Student: The target is a cupin domain-containing protein from Actinomycetes.

Target sequence: MTSDQTQPTTAERYRVSSDAVAPDGNLLAEDGWIDMEVRWLITADSVGARQTVVGRTVLQPGSKHDIHRHPHAEEWEYVVSGTAVKHVGPDSVRLKAGDVVFVPANVFHGLENASTTEPVVTIWGYSGAATLDAAGYELPSEEHA

Starting minibinder: MKKYRYYLSEEIKRALKKFGFDYFNPSPLKHLTKKEAKVVYELYKDFYKAYKELKKELEETGDNSSESKYLLRYYKEMYKYFRNSYKKYLKQ

Predicted structure:
């Protein structure tokens, strides 16, 4: 059998289209993922990344990523459309399309949709890890957080 | 200065710098000496005071903005963090 005409190029193997990736159905509200639509686009498991994650999130009105931190990775988050309130440590900043925010490693942070009527769409990433597990995911010290 | 930020004494601020502790990045505190544990206890009390004062103000004003609710939650988590660190020191 021949497979030379069906074999993807290196660049094609590294391309990830977000509409081809199903939302992660295993993220729990009790872990802070409040009605979030999360797609993991670039990871170790998808393209063999070693130092980076890229994901896409949609938050409907009322949805949020509650307070958490990544001990082993920096985070960036870019607003594609809509508006959000980003929390980094004790500070909050409102974001609109075109804004990007940086979160240092091991800093508690969160994100909320700022609109009561429209979704917010973000693309975001970790630097220093290629999976959520490697970046780490820690809730505050409360018993259920 | 932000309206709802807590205020640490200068003594506690200097102690925090000695630990390398960053307000944005509270690292786990391990193997505390007696002197360090005393600072951790004062941090717990300072954050607890900031939490109580903000909570009272938000209740009185009816402020339910995302920013204020989050700051209240953040102060709550910080005082618990330092309280738990102190409890660990006391257990052995």
């Amino acid at each position: 059998m021949t497979s030379d005409q069906t074999q993807p190029t290196t660049a094609e193997r590294y391309r990830v289209s977000s509409d081809a990736v199903a939302p992660d159905g295993n993220l729990l509200a009790e872990d802070g993922w409040i009605d979030m639509e999360v797609r993991w686009l670039i990871t170790a498991d998808s393209v063999g990344a070693r130092q980076t994650v890229v994901g896409r999130t949609v938050l409907q009105p009322g949805s949020k990523h509650d307070i958490h931190r990544h001990p082993h990775a920096e985070e960036w988050e870019y607003v594609v459309s809509g508006t959000a309130v980003k929390h980094v440590g004790p500070d909050s900043v409102r974001l609109k399309a075109g804004d990007v925010v940086f979160v240092p490693a091991n800093v508690f942070h969160g994100l909320e949709n700022a609109s009561t009527t429209e979704p917010v769409v973000t693309i975001w990433g970790y630097s220093g890890a290629a999976t959520l597990d490697a970046a780490g995911y820690e809730l505050p010290s409360e018993e259920h957080a | 200065m932000k309206k709802y930020r807590y205020y640490l004494s200068e003594e506690i601020k200097r102690a925090l710098k000695k630990f390398g502790f960053d307000y944005f990045n509270p690292s786990p505190l391990k193997h505390l000496t007696k002197k360090e544990a005393k600072v951790v206890y004062e941090l717990y009390k300072d954050f607890y005071k900031a939490y109580k004062e903000l909570k009272k103000e938000l209740e009185e004003t009816g402020d339910n903005s995302s920013e204020s609710k989050y700051l209240l939650r953040y102060y709550k988590e910080m005082y618990k963090y330092f309280r738990n660190s102190y409890k660990k020191y006391l257990k052995q």

Tutor: All structures and effects here are computed predictions, and none has been confirmed by experiment.

Student: The first mutant is S66I. The binder's S66, in helix 3, rests on target V85 and hydrogen bonds to target E112. What happens?

Tutor: The mutation is predicted to strengthen binding, so this mutant becomes the parent. I66 gives up the hydrogen bond but lies against both V85 and E112. The extra nonpolar contact probably outweighs the lost bond.

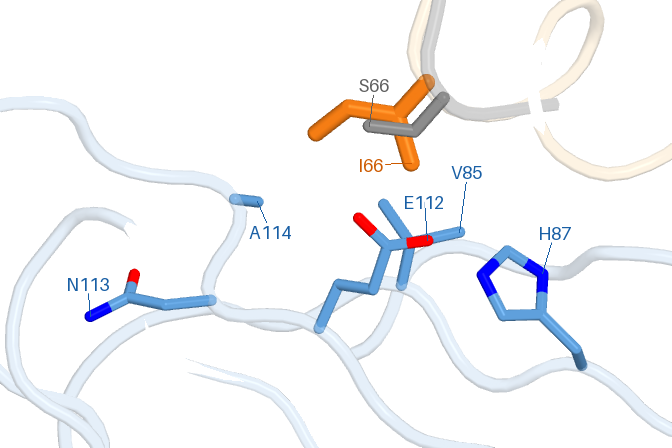
S66I near target V85 and E112, with the old side chain gray, the new one orange and target residues blue. The close-ups each come from a single predicted structure, whose polar contacts are dashed; only those that persist from model to model count as bonds in the text.

Student: Next come F24Y, Y70W and Y81M. Loop residue F24 touches target P90. In helix 3, Y70 contacts target H87 and P90 and hydrogen bonds to the G89 backbone, while Y81 grazes target R69 and P140.

Tutor: Predicted binding strengthens, and all three carry forward. Y24 adds target V107, and M81 meets target F108 as the binder's P26 leaves it. W70 keeps the backbone bond and spreads over target I67, H87, H109 and G110. Its broader ring may fill this surface better, though the credit is shared.

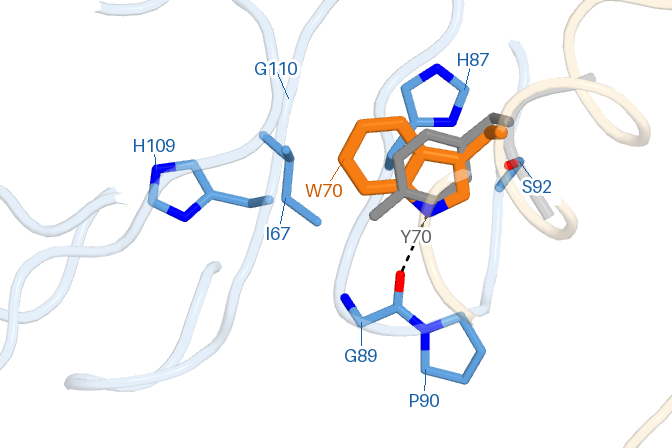
Y70W with target I67, H87, G89, H109 and G110.

Student: What about E67I? The binder's E67, in helix 3, leans on target S92 and forms a salt bridge with target R94.

Tutor: It is predicted to weaken binding sharply, and the parent stays. No reliable bound arrangement emerges. Isoleucine cannot pair with arginine, so the salt bridge may help position the helix.

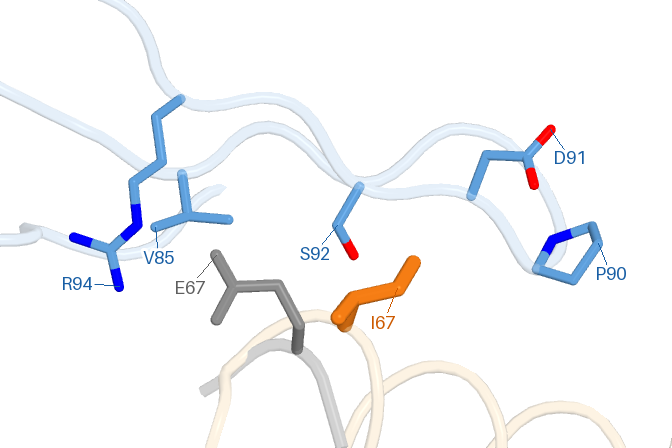
E67I, laid onto the parent's pose, near target S92 and R94.

Student: And E67F, replacing that same partner of S92 and R94 with a ring?

Tutor: Again predicted binding is far weaker, so we keep E67. The binder docks differently, with F67 against target I67 and H87. Both hydrophobic replacements suggest that the negative charge matters here.

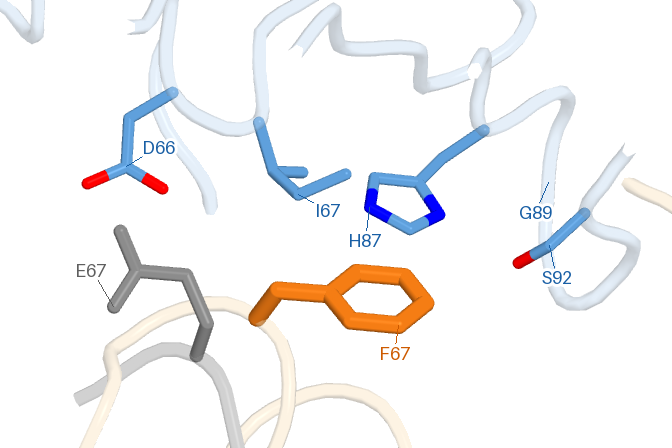
E67F, with the parent laid onto the new pose, near target I67 and H87.

Student: Further along helix 3, N84 touches target E143. What does N84K do?

Tutor: Predicted binding is essentially unchanged, and the mutation is dropped. K84 only brushes target S141, forming no salt bridge with E143. A nearby opposite charge does not guarantee a pairing.

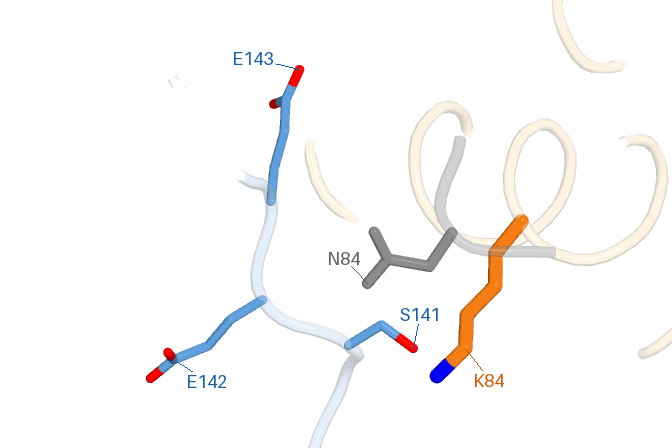
N84K beside target S141, E142 and E143.

Student: Now W70H with Y74L. W70 covers the target's H87 patch and bonds to the G89 backbone, and Y74, a helical turn away, lies on target G89 and P90.

Tutor: The pair is predicted to weaken binding greatly and is discarded. The binder finds no dependable placement. Shrinking both aromatics probably removes too much contact surface, but their effects cannot be separated.

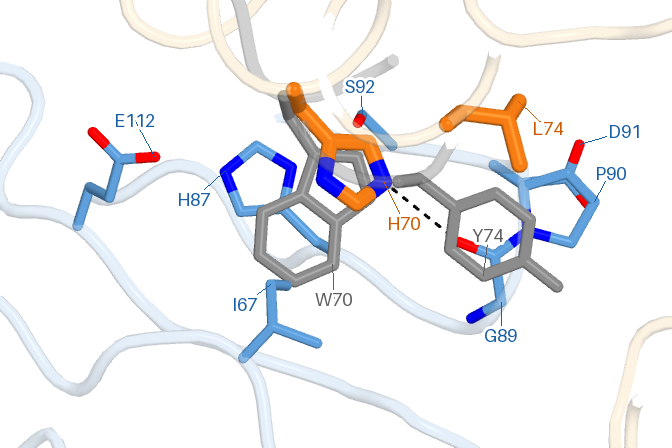
W70H and Y74L near target I67, H87, G89 and P90.

Student: How about D46L? D46 is in helix 2 and has no lasting contact with the target.

Tutor: This is predicted to strengthen binding and gives us a new parent. L46 makes no steady contact either. Elsewhere, the binder's L8 and Y23 settle on target P90 and Y23 hydrogen bonds to target D91, while N84 leaves E143. Leucine may alter the binder's own packing and so shift its loops, but that is an inference.

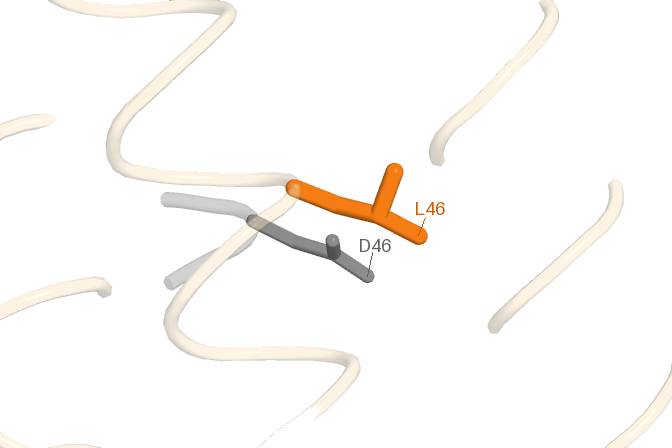
D46L, with no target residue close enough to draw.

Student: Next are S27T and E77A. Loop residue S27 hydrogen bonds to target R69, and E77, in helix 3, rests against target P140.

Tutor: Together they strengthen predicted binding, and both join the parent. T27 and A77 preserve those contacts, while the binder's N25 gains a hydrogen bond to target N106 and its R73 reaches target I67. Threonine may steady the loop, and alanine suits both a helix and a nonpolar proline neighbor. Either could be responsible.

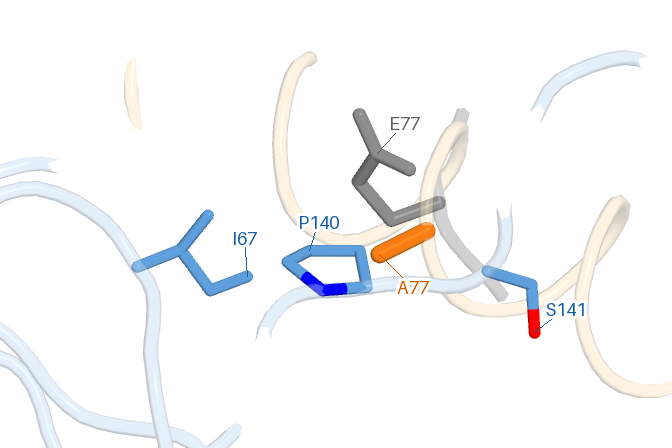
E77A near target I67, P140 and S141.

Student: Y23 now sits against target P90 and D91 and hydrogen bonds to D91. What does Y23R give?

Tutor: A large loss of predicted binding, so Y23 stays. R23 forms a salt bridge with D91 but abandons P90, and the binder's K80 loses its salt bridge with target E143. Charge pairing apparently cannot replace a ring that covers proline while donating a hydrogen bond.

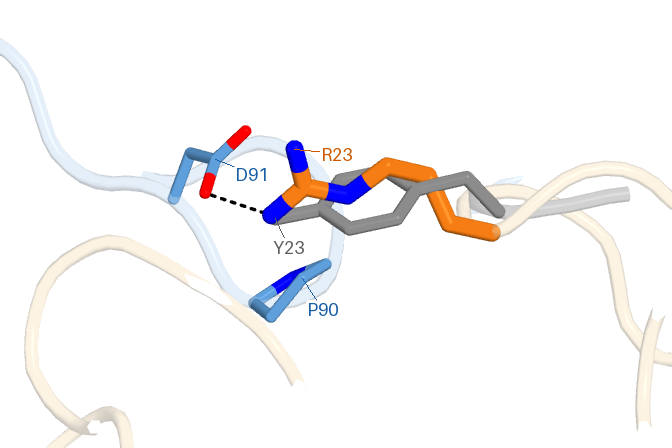
Y23R beside target P90 and D91.

Student: And Y4I? Y4 is in a loop near the binder's N-terminus, with no consistent target contact.

Tutor: It makes no appreciable difference to predicted binding and is not kept. I4 also stays off the target, which probably explains why.

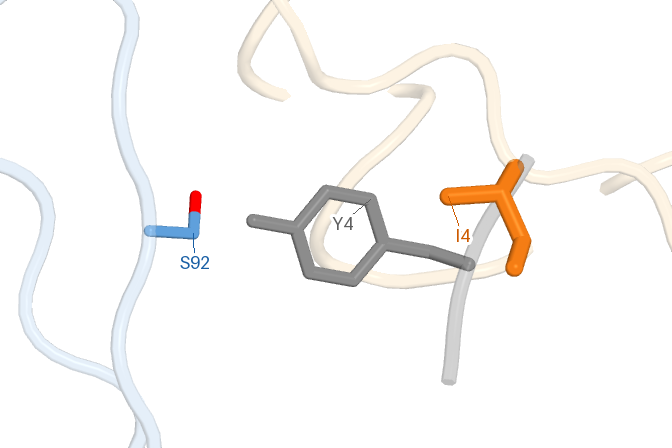
Y4I with target S92.

Student: Take Y23V, E59K and W70Y. Y23 holds target P90 and D91, E59 in helix 2 has no steady contact, and W70 spans the H87 patch.

Tutor: These are predicted to weaken binding, so the parent stands. Neither V23 nor K59 engages the target. Y70 retains H87 and the G89 bond and touches P90, but loses target I67, H109 and G110. Reduced coverage at binder positions 23 and 70 is a plausible cause, despite a new salt bridge from R73 to target E112.

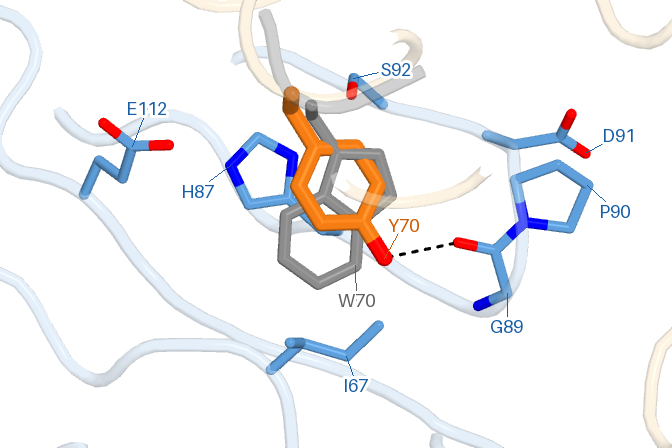
W70Y near target I67, H87, G89 and P90.

Student: What about L8W, Y23I and Y74W? Loop residue L8, Y23 and Y74 all touch target P90, with Y23 also on D91 and Y74 on G89.

Tutor: Predicted binding falls steeply, and none is retained. W74 still covers G89 and P90, but W8 loses contact and I23 only skims P90, without the D91 bond. Loosening the grip around that proline probably contributes.

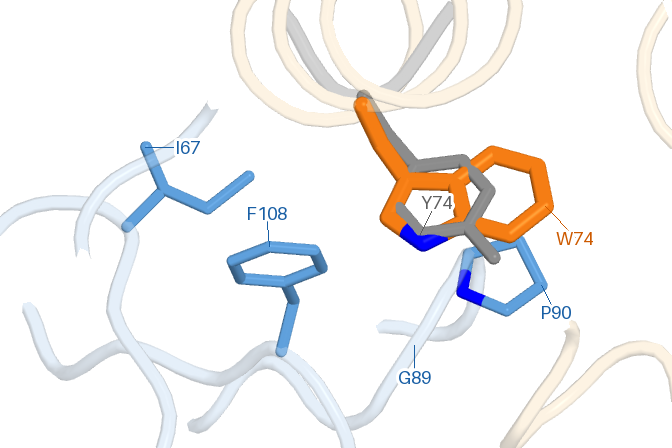
Y74W with target I67, G89, P90 and F108.

Student: Then Y4L, I66S and M81W. Y4 is off the interface, I66 lies on target V85 and E112, and M81 now just grazes target R69 and S141.

Tutor: The combination is predicted to weaken binding and is set aside. L4 stays clear, S66 regains its E112 hydrogen bond, and W81 contacts target R69 and F108, while N25 loses its bond to N106. The earlier S66I result makes the return to serine a likely contributor.

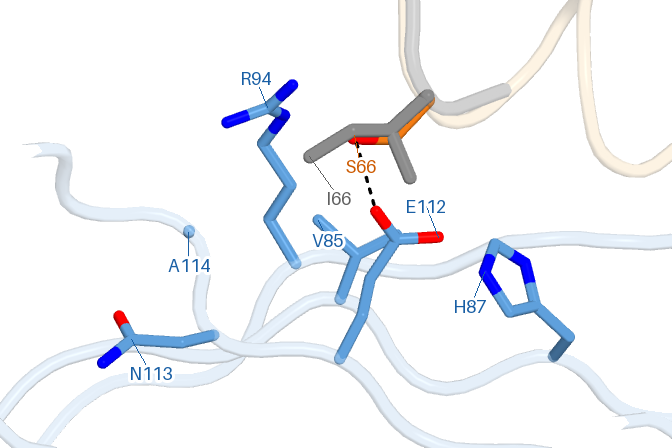
I66S near target V85 and E112.

Student: How do Y23W and L71I fare? Y23 contacts target P90 and D91, and L71, in helix 3, also presses on P90.

Tutor: Binding is predicted to be much weaker, so neither carries forward. W23 keeps P90 but loses D91, and I71 hardly reaches P90. Tryptophan may place its hydrogen bond donor poorly, and isoleucine's branching may spoil the fit.

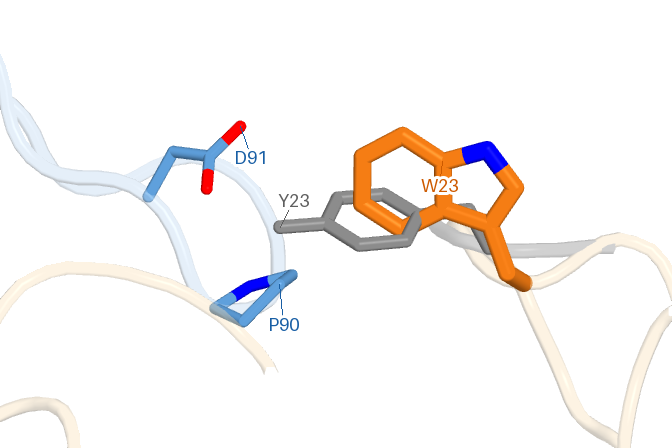
Y23W beside target P90 and D91.

Student: And Y23F with W70F? The old residues hydrogen bond to target D91 and the G89 backbone, respectively, while covering P90 and the H87 patch.

Tutor: This mutant is also predicted to weaken binding substantially, and it is dropped. F23 still touches P90, and F70 touches target I67 and H87, but both hydrogen bonds vanish, as does W70's reach to H109 and G110. Phenylalanine has no side-chain donor, so ring contact alone seems insufficient at one or both positions.

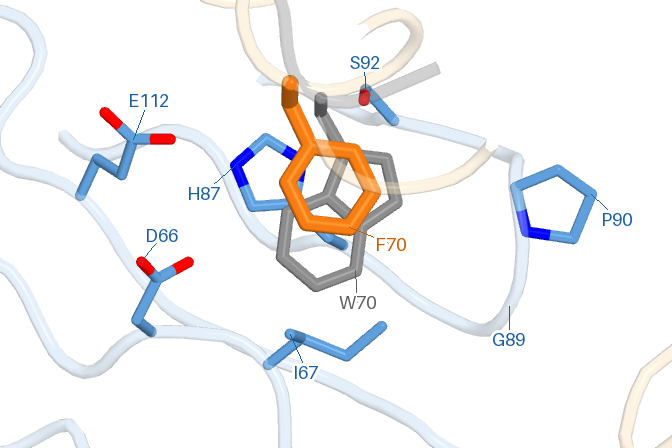
W70F near target I67, H87 and G89.

Student: K91 is at the end of the binder's helix 3, with no stable target contact. What about K91R?

Tutor: Predicted binding stays about level, and the parent keeps K91. R91 preserves the charge and likewise finds no steady partner.

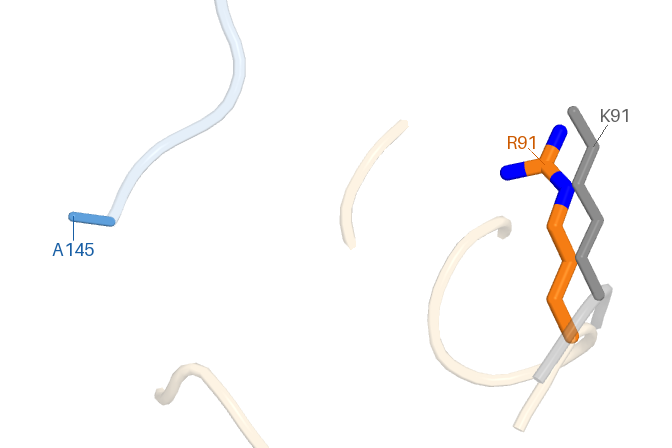
K91R with target A145.

Student: Now L8W, Y23I and I66E. L8 and Y23 meet target P90, Y23 bonds to D91, and I66 covers V85 and E112.

Tutor: The prediction is a marked weakening of binding, so the parent is unchanged. W8 and I23 both lose contact, while E66 leaves V85 and sits against the negatively charged E112. Repulsion probably hurts, but L8W and Y23I already appeared in a mutant with a large predicted loss, so I66E's share is unclear.

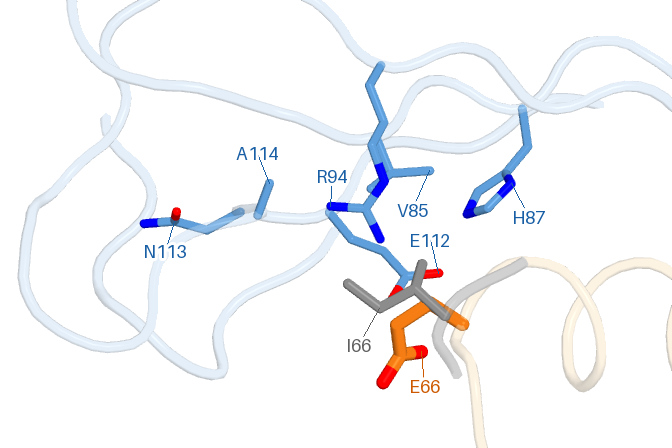
I66E near target V85 and E112.

Student: What about Y24Q and K76H? Y24 now rests on target V88, D91 and V107 and hydrogen bonds to D91. K76, in helix 3, brushes target E143.

Tutor: They are predicted to weaken binding severely and are not adopted. Q24 merely grazes target P104, H76 has no steady contact, and the binder's N25 loses target N106. Removing the ring from the two valines probably unseats the loop, though K76H may contribute.

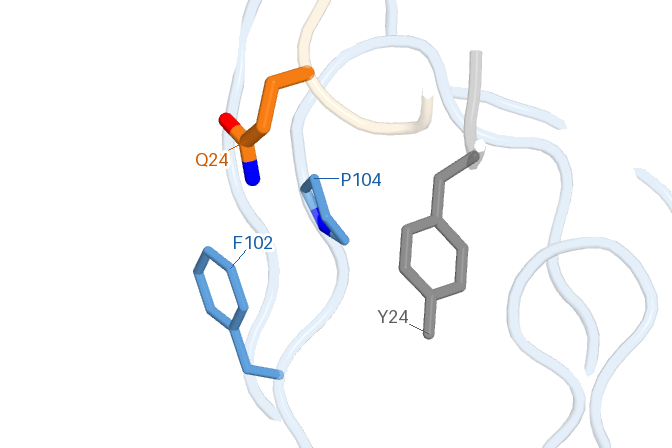
Y24Q, with the parent laid onto the new pose, near target F102 and P104.

Student: Which design is best overall?

Tutor: The one carrying F24Y, S27T, D46L, S66I, Y70W, E77A and Y81M. It is predicted to bind far more strongly than the starting design, with a confidently modelled interface.

Final sequence: MKKYRYYLSEEIKRALKKFGFDYYNPTPLKHLTKKEAKVVYELYKLFYKAYKELKKELEETGDNSIESKWLLRYYKAMYKMFRNSYKKYLKQ

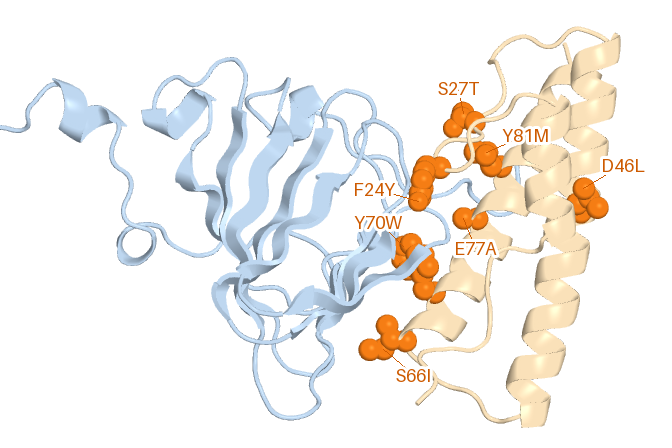
The final complex, with the target pale blue, the binder pale orange and side chains that differ from the start as orange spheres.

Student: So what does this target want from a binder?

Tutor: The predictions favor nonpolar cover around target P90, supplied by the binder's L8, Y23, L71 and Y74, with tyrosines at 23 and 24 also hydrogen bonding to target D91. On helix 3, they favor a hydrophobic residue at 66 against target V85, glutamate at 67 for target R94, and tryptophan at 70 to cover the H87 patch and bond to the G89 backbone.

Around these, the model shows the binder's N25 and T27 bonding to target N106 and R69, its R73 and K80 pairing with target D66 and E143, and its A77 and M78 resting on target P140 and F108. Leucine at 46 is favored too, apparently indirectly.

The predictions argue against hydrophobic replacements for binder E67 and against trading Y23 for a charge. Less certainly, since the mutations came in groups, they disfavor shrinking the aromatics at 24, 70 and 74, removing the hydrogen bond donors at 23 and 70, or placing an acid beside target E112.